# Nanobody mutations at the interface with a DUF2442 domain protein

The target was a DUF2442 domain-containing protein from unclassified Candidatus Hydrogenedentes.

Target sequence: MIRIVEAKAHDDYTVSLVFEDGVQGVVDLSHLKDKGLFHAWSDKTFFLSLQLGGDGALRWGEDIEICPDALYLRVTGKTPEDLFSIPIPETTHA

Starting nanobody, numbered sequentially along the chain: QVQLQESGGGLVQAGGSLRLSCAASGNTRSIDVMGWYRQAPGKEREFVAGILSGLDFYADSVKGRFTISRDNAKNTVYLQMNSLKPEDTAVYYCAARDRRTRTPYWGQGTQVTVSS

Predicted starting complex, target first:
């Protein structure tokens, strides 16, 4: 899992990111602010309180987290085949 | 333990549209990834679309034609498939992942058939 080493939230619901491999970019998260737990971002001060977790994820409070893999894919424009390659268990008919 | 139930598959003419649904039930509080894979006869199962931490992602072959969305209140993910082509014919599988345990869950699949 690639780690985020720097992150800064902005008033327009974007986040500037630096990854451990030197990749940098800005991700627009504004489309999430009215969905589920992300509704807490309606408080702009809360959104701006973004922190890096020990696992390299973005965190807001205790309940909101964004995986660095998702952000890396968004910044780089890569497709997520390897990240969503969930092992397919063999299923025997019961 | 999580169960996934797909619906919405069927037969459609090329250029048409279908909307697939996948409802997750059971102990779903840690599910952070939901998405769709597909498998055509004689081919390997391939990624179609997914949502990870609220961000949507698509295989190159479906970008611009398919849209994934999630209703977190219902723990349901949707795949809107537009401009369907015969090569989209496959069994479509819903998949989910528990964030903490990395445990994968799969639905039983729903058939999508696109006739020319």
């Amino acid at each position: 899992m690639i780690r985020i080493v720097e992150a800064k939230a902005h008033d327009d619901y974007t986040v500037s990111l630096v990854f451990e491999d030197g990749v940098q970019g800005v991700v627009d998260l504004s489309h999430l602010k009215d969905k589920g737990l992300f509704h807490a971002w309606s408080d702009k001060t809360f959104f701006l309180s973004l922190q890096l977790g020990g696992d390299g994820a973005l965190r807001w409070g205790e309940d909101i987290e964004i995986c660095p893999d998702a952000l890396y894919l968004r910044v780089t424009g890569k497709t997520p085949e390897d990240l969503f390659s969930i092992p397919i268990p063999e299923t025997t008919h019961a | 333990q999580v169960q996934l139930q797909e619906s919405g598959g069927g037969l459609v003419q090329a250029g048409g549209s279908l909307r697939l649904s996948c409802a997750a039930s059971g102990n779903t509080r840690s599910i952070d990834v939901m998405g769709w894979y597909r498998q055509a006869p004689g081919k390997e199962r391939e990624f179609v679309a997914g949502i990870l931490s609220g961000l949507d992602f698509y295989a190159d072959s479906v970008k611009g034609r398919f849209t994934i969305s999630r209703d977190n209140a219902k723990n349901t993910v949707y795949l809107q498939m537009n401009s369907l082509k015969p090569e989209d014919t496959a069994v479509y599988y819903c998949a989910a992942r528990d964030r903490r345990t990395r445990t994968p869950y799969w639905g039983q699949g729903t058939q999508v058939t696109v006739s020319s």

All structures and changes in binding described here were predicted by computer, and none was measured in the laboratory.

## CDR2 and its neighbours

Candidate 1 carried F57V in CDR2 and A96D in CDR3. Binder Phe57 rested against target Ala70, Leu73, Pro80 and Phe84, whereas Ala96 had no consistent partner. Relative to the starting design, the modelled interface deteriorated. The variant could not be placed reliably, but valine was probably too short to cover this nonpolar patch, and the added charge may also have contributed.

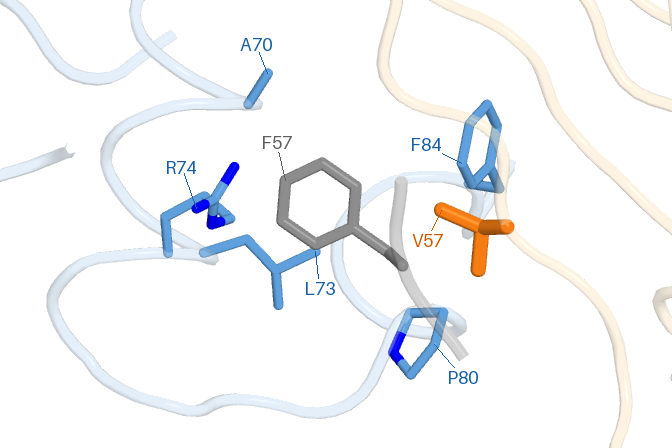
F57V is shown near target Ala70, Leu73, Pro80 and Phe84, with the old side chain in gray, the new one in orange and target residues in blue. Here and below, any dashes link polar atoms that lie close in one sampled model; the description keeps to bonds found in a majority of the models.

Candidate 2 changed the same phenylalanine with F57D and added A95Y at a CDR3 position that made no regular contact. The pair was predicted to be damaging, and the starting design was kept. No dependable complex emerged. A carboxylate would be costly to bury among nonpolar side chains, although the tyrosine's share was unknown.

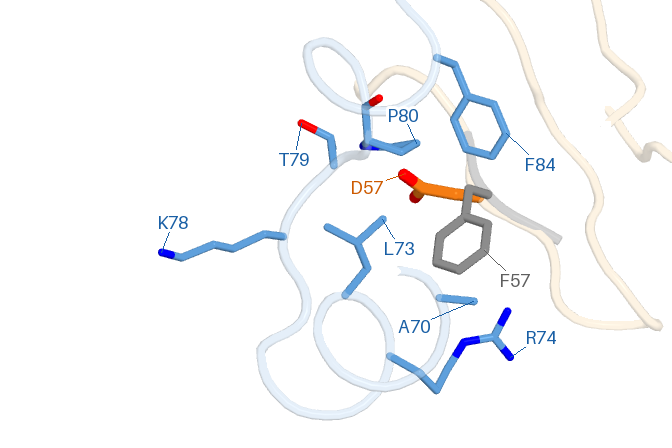
F57D is overlaid on the earlier design's pose, near target Ala70, Leu73, Pro80 and Phe84.

Candidate 3 combined V33L in CDR1 with L52F in CDR2. Val33 touched target Phe84, and Leu52 lay against target Cys67, Asp69, Ala70 and Phe84. The modelled interface improved, and this design became the current lead. The binder shifted its position: Leu33 reached Pro80 as well as Phe84, while Phe52 exchanged Phe84 for Leu73 and kept its other partners. Together, the larger hydrophobic side chains probably filled the space better.

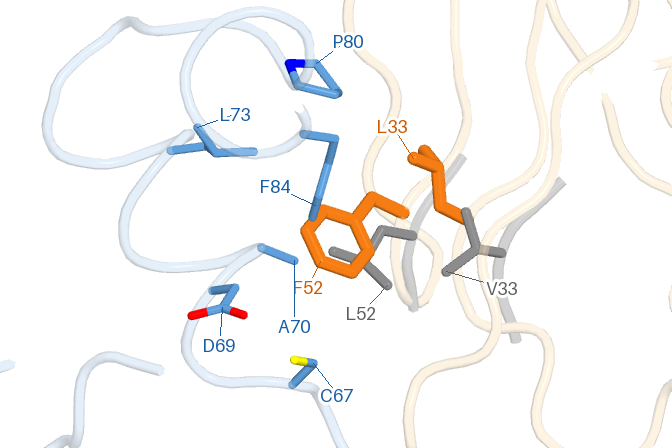
L52F and V33L are shown with target Cys67, Asp69, Ala70, Leu73, Pro80 and Phe84.

Candidate 4 introduced S53W and Y58S in CDR2. Ser53 sat against target Ile66 and hydrogen-bonded to the backbone of target Cys67, while Tyr58 only grazed target Thr79. These mutations were predicted to be severely damaging compared with the current lead. The binding position became uncertain. Tryptophan could not reproduce the serine's hydroxyl bond and may have been too bulky so close to the target backbone.

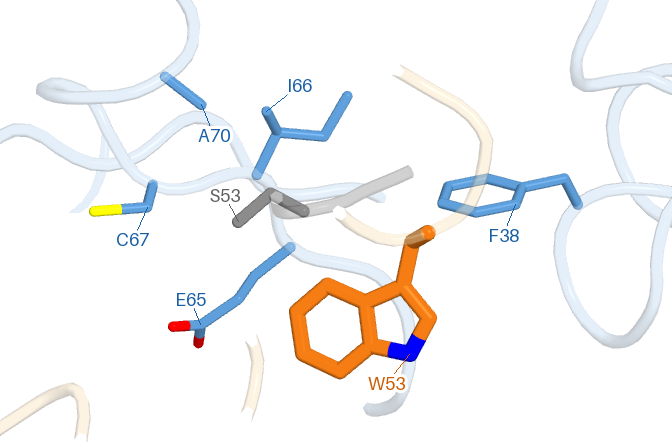
S53W is overlaid on the earlier design's pose, beside target Glu65, Ile66 and Cys67.

Candidate 5 paired D32W in CDR1 with G54L in CDR2. Asp32 made marginal contact with target Cys67, as did Gly54 with target His31 and Leu32. The modelled interface deteriorated sharply. No reliable arrangement was found, so the cause remained open, though one or both sites may have lacked room for so much bulk.

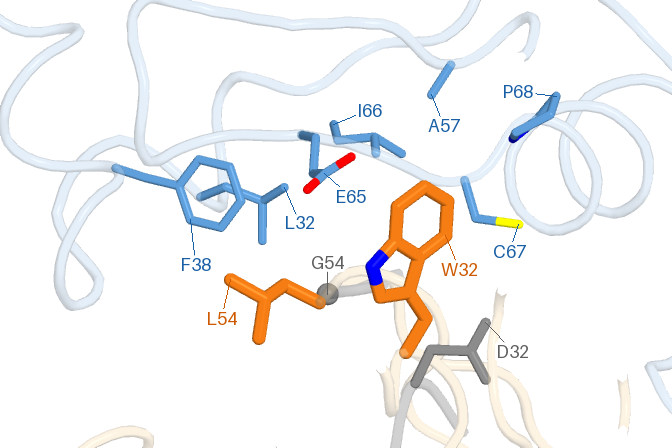
D32W and G54L are shown with target Leu32, Phe38, Ile66 and Cys67.

Candidate 6 placed tyrosines in CDR2 and CDR3 through L55Y and R99Y. Leu55 contacted target Ala70 and Arg74, and Arg99 formed a salt bridge with target Glu65. A strongly damaging effect was predicted, and the model could not settle on a complex. Tyrosine could not supply the arginine's positive charge, and its rigid ring may have fitted the leucine's site poorly.

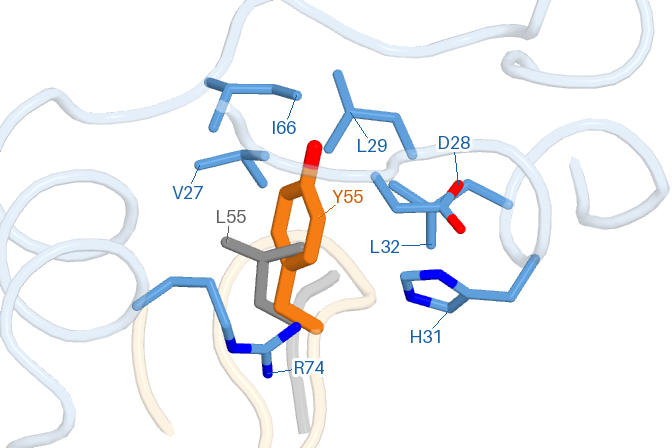
L55Y is overlaid on the earlier design's pose, near target Leu29, Leu32, Ile66 and Arg74.

## CDR3 with CDR1 and CDR2

Candidate 7 contained Y58L in CDR2 and R102Q in CDR3. Tyr58 brushed target Thr79, and Arg102 was paired with target Asp69. The combination was predicted to be damaging, so the current lead was unchanged. Leu58 remained peripheral, and Gln102 had no lasting partner. Removing a positive charge near an acidic residue was a plausible cause, but it was not separated from the loss of the tyrosine.

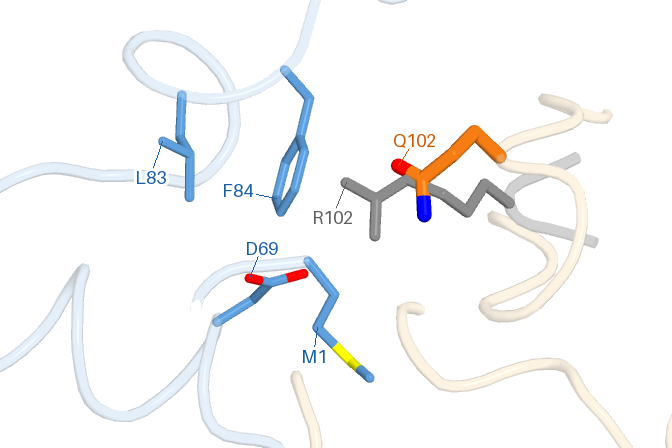
R102Q is shown with target Met1, Asp69, Leu83 and Phe84.

Candidate 8 joined M34F in CDR1 to P104T in CDR3. Met34 had no persistent target contact, and Pro104 only skimmed target Ile86. The modelled interface improved greatly, making this the current lead. Thr104 lay against target Phe84 and Ser85 and hydrogen-bonded to the Ser85 backbone, while Phe34 lightly touched Phe84. In the binder framework, Trp106 gained a hydrogen bond to the same backbone and contact with target Pro87, and Tyr37 met target Ile86. The gain came despite the loss of the salt bridge from Arg102 to target Asp69. Threonine offers hydrogen-bond donors that proline lacks, which may have helped CDR3 align with this target loop, although neither mutation was tested alone.

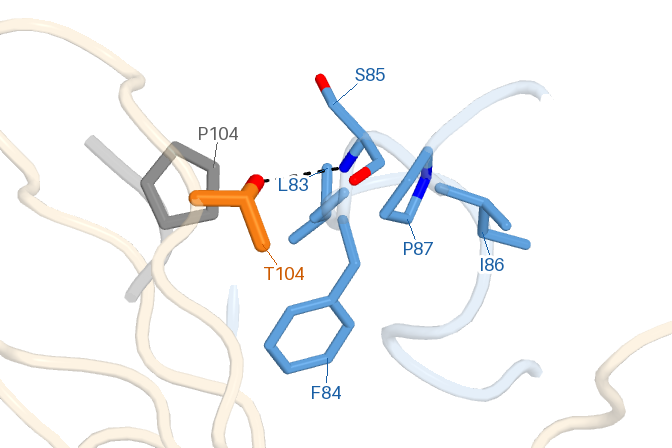
P104T is shown beside the target segment from Leu83 to Pro87.

Candidate 9 carried S53V in CDR2 and R97I in CDR3. Ser53 still touched target Ile66 and bonded to the Cys67 backbone, and Arg97 leaned on target Leu83 and Phe84. The mutations were predicted to be highly damaging, and the complex was poorly defined. Valine, like the earlier tryptophan, removed the hydroxyl at position 53, suggesting that this group mattered. An effect of Ile97 could not be excluded.

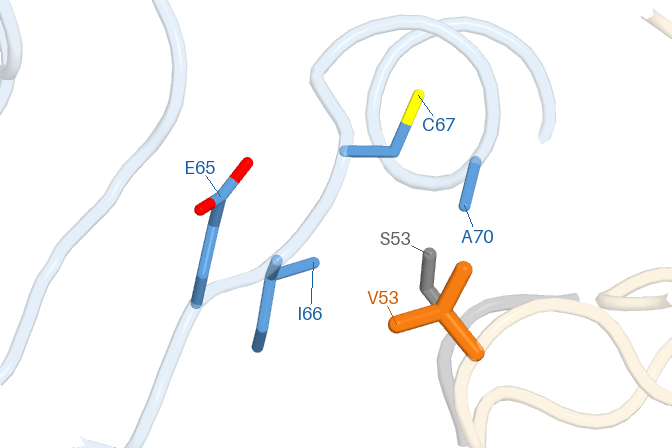
S53V is shown with target Glu65, Ile66, Cys67 and Ala70.

Candidate 10 combined F57Y in CDR2 with T104N in CDR3. Phe57 now contacted target Leu73, Arg74, Thr79 and Pro80, while Thr104 touched target Phe84 and Ser85 and bonded to the latter's backbone. The modelled interface deteriorated markedly. Tyr57 gained a hydrogen bond to the target Ala70 backbone but lost Arg74, and Asn104 kept the backbone bond but no longer packed against Ser85. Binder Leu55 and Arg97 also lost contact with target Leu71 and Phe84, respectively. The new hydrogen bond apparently did not compensate for the disturbed packing.

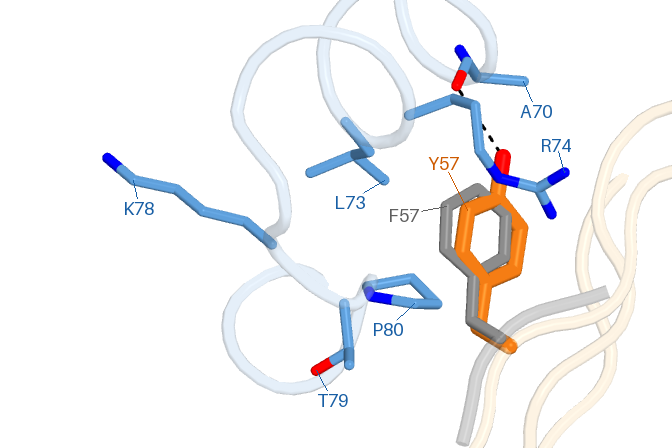
F57Y is shown with target Ala70, Leu73, Arg74, Thr79 and Pro80.

Candidate 11 introduced G54A in CDR2 and R97V in CDR3. Gly54 lay at the edge of contact with target Leu32, and Arg97 touched target Leu83 and Phe84. The pair was predicted to be advantageous and was carried forward as the current lead. Ala54 nestled against target Leu32 and Phe38, and Val97 retained Phe84. Binder Ser53 added packing with target Cys67, Leu55 reached target Ile66, and Arg99 formed a salt bridge with target Asp69. A methyl group may have filled a space too tight for the leucine tried earlier, though Val97 could share the credit. Its presence here also made Ser53 the likelier source of the decline in candidate 9.

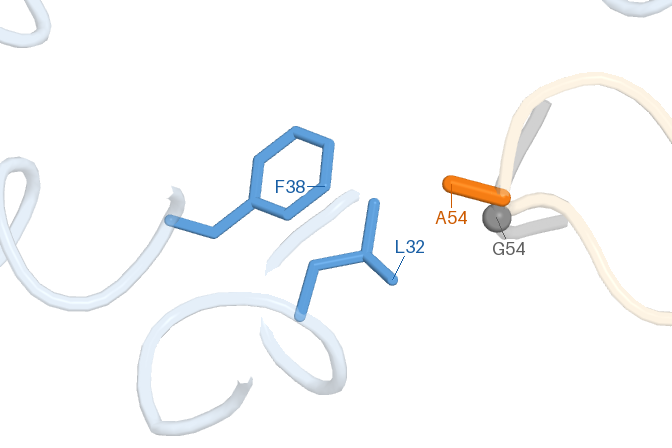
G54A is shown next to target Leu32 and Phe38.

## The surface from target Cys67 to Pro87

Candidate 12 made the mutations L33F in CDR1 and F52Y in CDR2. Leu33 contacted target Pro80, Leu83 and Phe84, while Phe52 spanned target Cys67, Asp69, Ala70, Leu73 and Leu83. The result was predicted to be much more damaging than a small chemical change might suggest, with a large decline from the current lead. Phe33 retained only Pro80, and Tyr52 hydrogen-bonded to Asp69 while trading Leu83 for Phe84. Binder Tyr37 lost both its contact with Phe84 and its bond to the target Glu81 backbone, and Ala54 left target Leu32. The enlarged side chains probably displaced their neighbours from an already close fit.

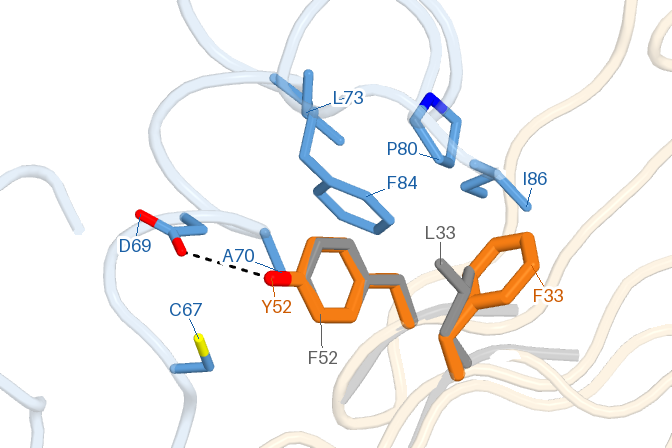
F52Y and L33F are shown with target Asp69, Ala70, Leu73, Pro80 and Phe84.

Candidate 13 paired D32Y in CDR1 with Y58L in CDR2, replacing residues that only brushed target Cys67 and Thr79, respectively. The modelled interface deteriorated substantially. Tyr32 grazed target Leu83, and Leu58 stayed near Thr79. Binder Phe47 and Phe57 picked up target Phe84 and Ala70, but Arg99 lost its salt bridge to target Asp69. Apart from that loss, the contacts did little to explain so large a decline.

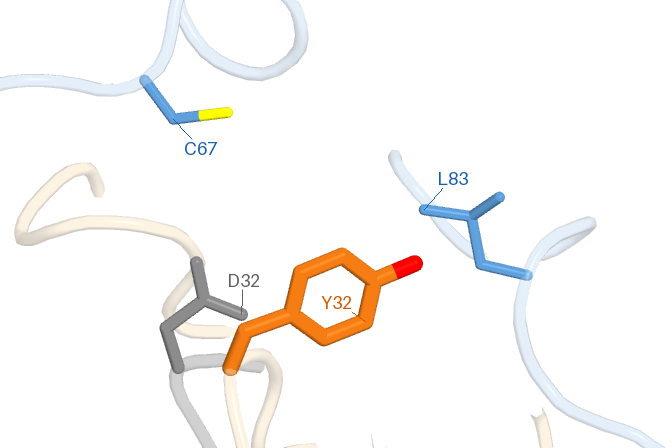
D32Y is shown with target Cys67 and Leu83.

Candidate 14 introduced lysines through G35K in CDR1 and F52K in CDR2. Gly35 made faint contact with target Phe84, and Phe52 covered the patch around target Ala70 and Leu73. The prediction was that these mutations were severely damaging. No trustworthy complex was obtained. Despite the nearby target Asp69, long charged side chains probably suited this largely nonpolar surface poorly.

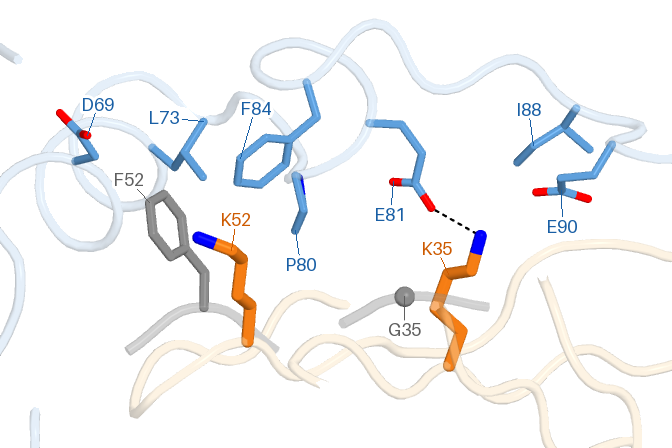
F52K and G35K are shown with target Asp69, Leu73, Pro80, Glu81 and Phe84.

Candidate 15 carried S53F and F57Y, both in CDR2. Ser53 touched target Cys67 and bonded to its backbone, while Phe57 lay against target Leu73, Arg74, Thr79 and Pro80. The modelled interface deteriorated steeply, leaving the binder without a well-defined position. This agreed with earlier replacements at both sites, and suggested again that a larger side chain could not stand in for the serine.

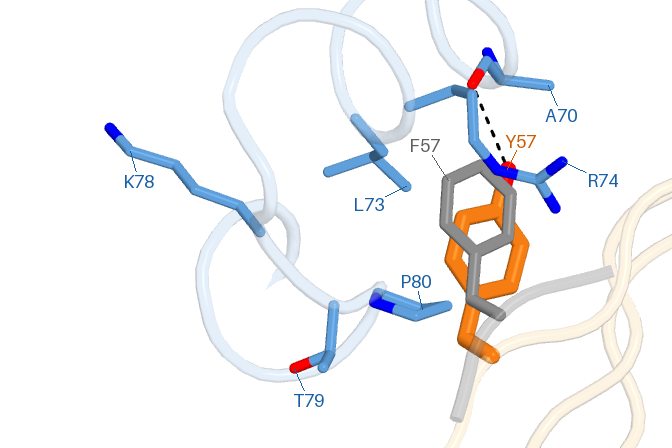
F57Y is shown near target Leu73, Arg74, Thr79 and Pro80.

Candidate 16 combined L33Q in CDR1 with F52S in CDR2. Between them, Leu33 and Phe52 covered target Cys67, Asp69, Ala70, Leu73, Pro80, Leu83 and Phe84. The pair was predicted to be very damaging. The model gave no credible placement, probably because a polar amide and a small hydroxyl could not replace the hydrophobic bulk at the centre of the interface.

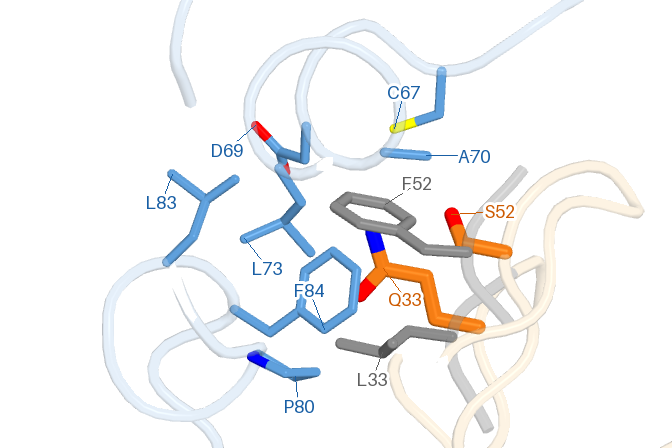
F52S and L33Q are shown with target Ala70, Leu73, Pro80, Leu83 and Phe84.

Candidate 17 restored the original CDR1 valine with L33V and added A95M in CDR3. Leu33 touched target Pro80, Leu83 and Phe84, and Ala95 had by then come to rest on Phe84. The modelled interface suffered a large deterioration. Val33 reached only Phe84, and Met95 contacted target Ile86 instead. Binder Arg45 and Trp106 moved onto target Pro89, while Tyr37 lost Phe84 and its bond to the target Glu81 backbone. The shorter valine, the longer methionine or both probably changed how the target loop was seated.

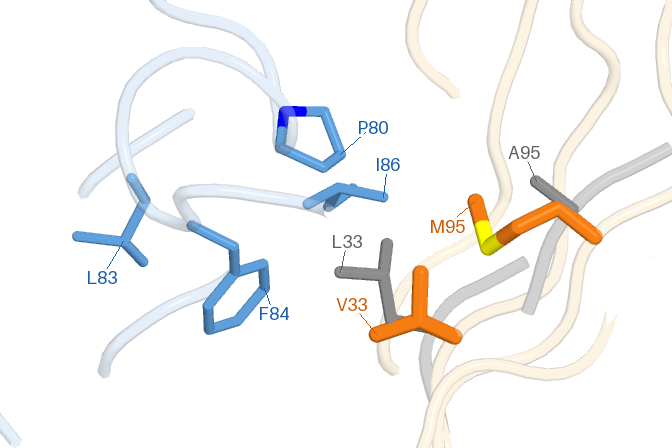
L33V and A95M are shown with target Pro80, Leu83, Phe84 and Ile86.

Candidate 18 contained F34Y in CDR1 and F52M in CDR2. Phe34 lightly touched target Phe84, and Phe52 contacted target Cys67, Asp69, Ala70, Leu73 and Leu83. These mutations were predicted to be strongly damaging. Tyr34 had no stable partner, and Met52 kept Asp69 and Ala70 and gained Phe84 but released the rest. Binder Leu33 lost target Leu83, and Tyr37 again lost target Glu81 and Phe84. Flexible methionine seemed unable to cover the same area as the ring, although Tyr34 may have contributed.

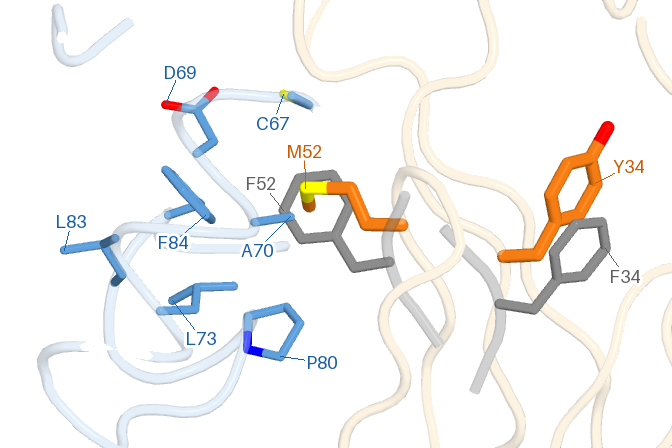
F52M and F34Y are shown with target Cys67, Asp69, Ala70, Leu73, Leu83 and Phe84.

Candidate 19 paired D56I in CDR2 with T104Y in CDR3. Asp56 held target Arg74 through a salt bridge and a hydrogen bond from its own backbone, while Thr104 touched target Phe84 and Ser85 and bonded to the Ser85 backbone. The modelled interface deteriorated heavily. Ile56 kept the backbone bond but could not form the salt bridge, and Tyr104 moved to target Ile86 and Pro87 without bonding to Ser85. Binder Leu33 lost target Leu83, and Tyr37 lost target Glu81 and Phe84. Both the missing charge and the bulky ring were plausible causes.

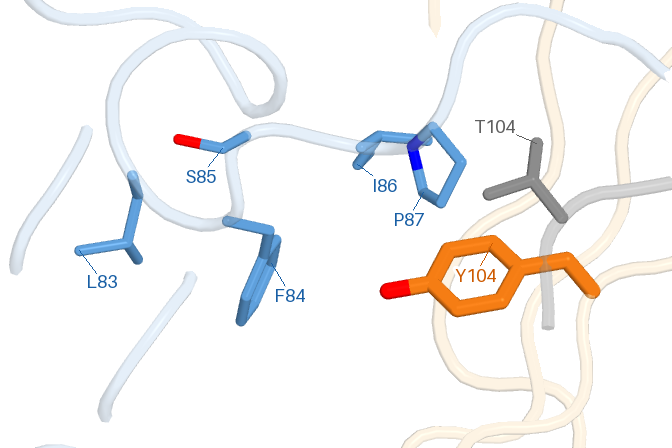
T104Y is shown beside target Leu83, Phe84, Ser85, Ile86 and Pro87.

## The interface as a whole

Candidate 11 was the best design overall, carrying V33L, M34F, L52F, G54A, R97V and P104T. Its interface was modelled with confidence and was predicted to be far better than that of the starting nanobody.

Final sequence: QVQLQESGGGLVQAGGSLRLSCAASGNTRSIDLFGWYRQAPGKEREFVAGIFSALDFYADSVKGRFTISRDNAKNTVYLQMNSLKPEDTAVYYCAAVDRRTRTTYWGQGTQVTVSS

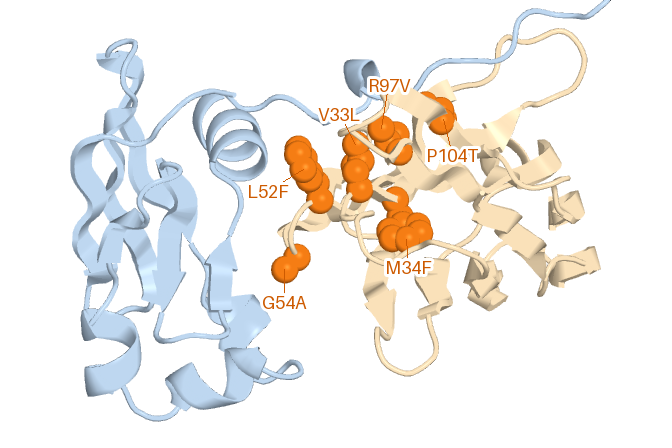
The whole final complex is shown with the target in pale blue, the binder in pale orange and the side chains that differ from the start as orange spheres.

Because mutations were made in pairs, the preferences at individual positions remained inferences. The predictions favored a hydrophobic centre with closely matched side chains: binder Phe52 over target Ala70, Leu73 and Leu83, Phe57 against target Leu73 and Pro80, and Leu33 against target Pro80, Leu83 and Phe84. Compact Ala95 and Val97 also bordered target Phe84, with Phe34 at the margin. In CDR2, the predictions favored a small hydroxyl at 53 for the target Cys67 backbone, alanine at 54 beside target Leu32 and Phe38, and leucine at 55 against target Ile66, Ala70 and Leu71.

Around this centre, the favored design paired binder Asp56 with target Arg74 and binder Arg99 with target Asp69. Thr104 and framework Trp106 bonded to the target Ser85 backbone, and framework Tyr37 to that of target Glu81, while Arg45 and Phe47 completed the packing along this loop.

The predictions disfavored designs with charged or small side chains at 52 or 57, larger ones at 32, 35, 53 or 95, anything as bulky as leucine at 54, or an aromatic ring at 104. Even tyrosine at 52 or 57 appeared only in poorer designs, suggesting that an extra hydrogen bond was not worth disturbing the fit against this target.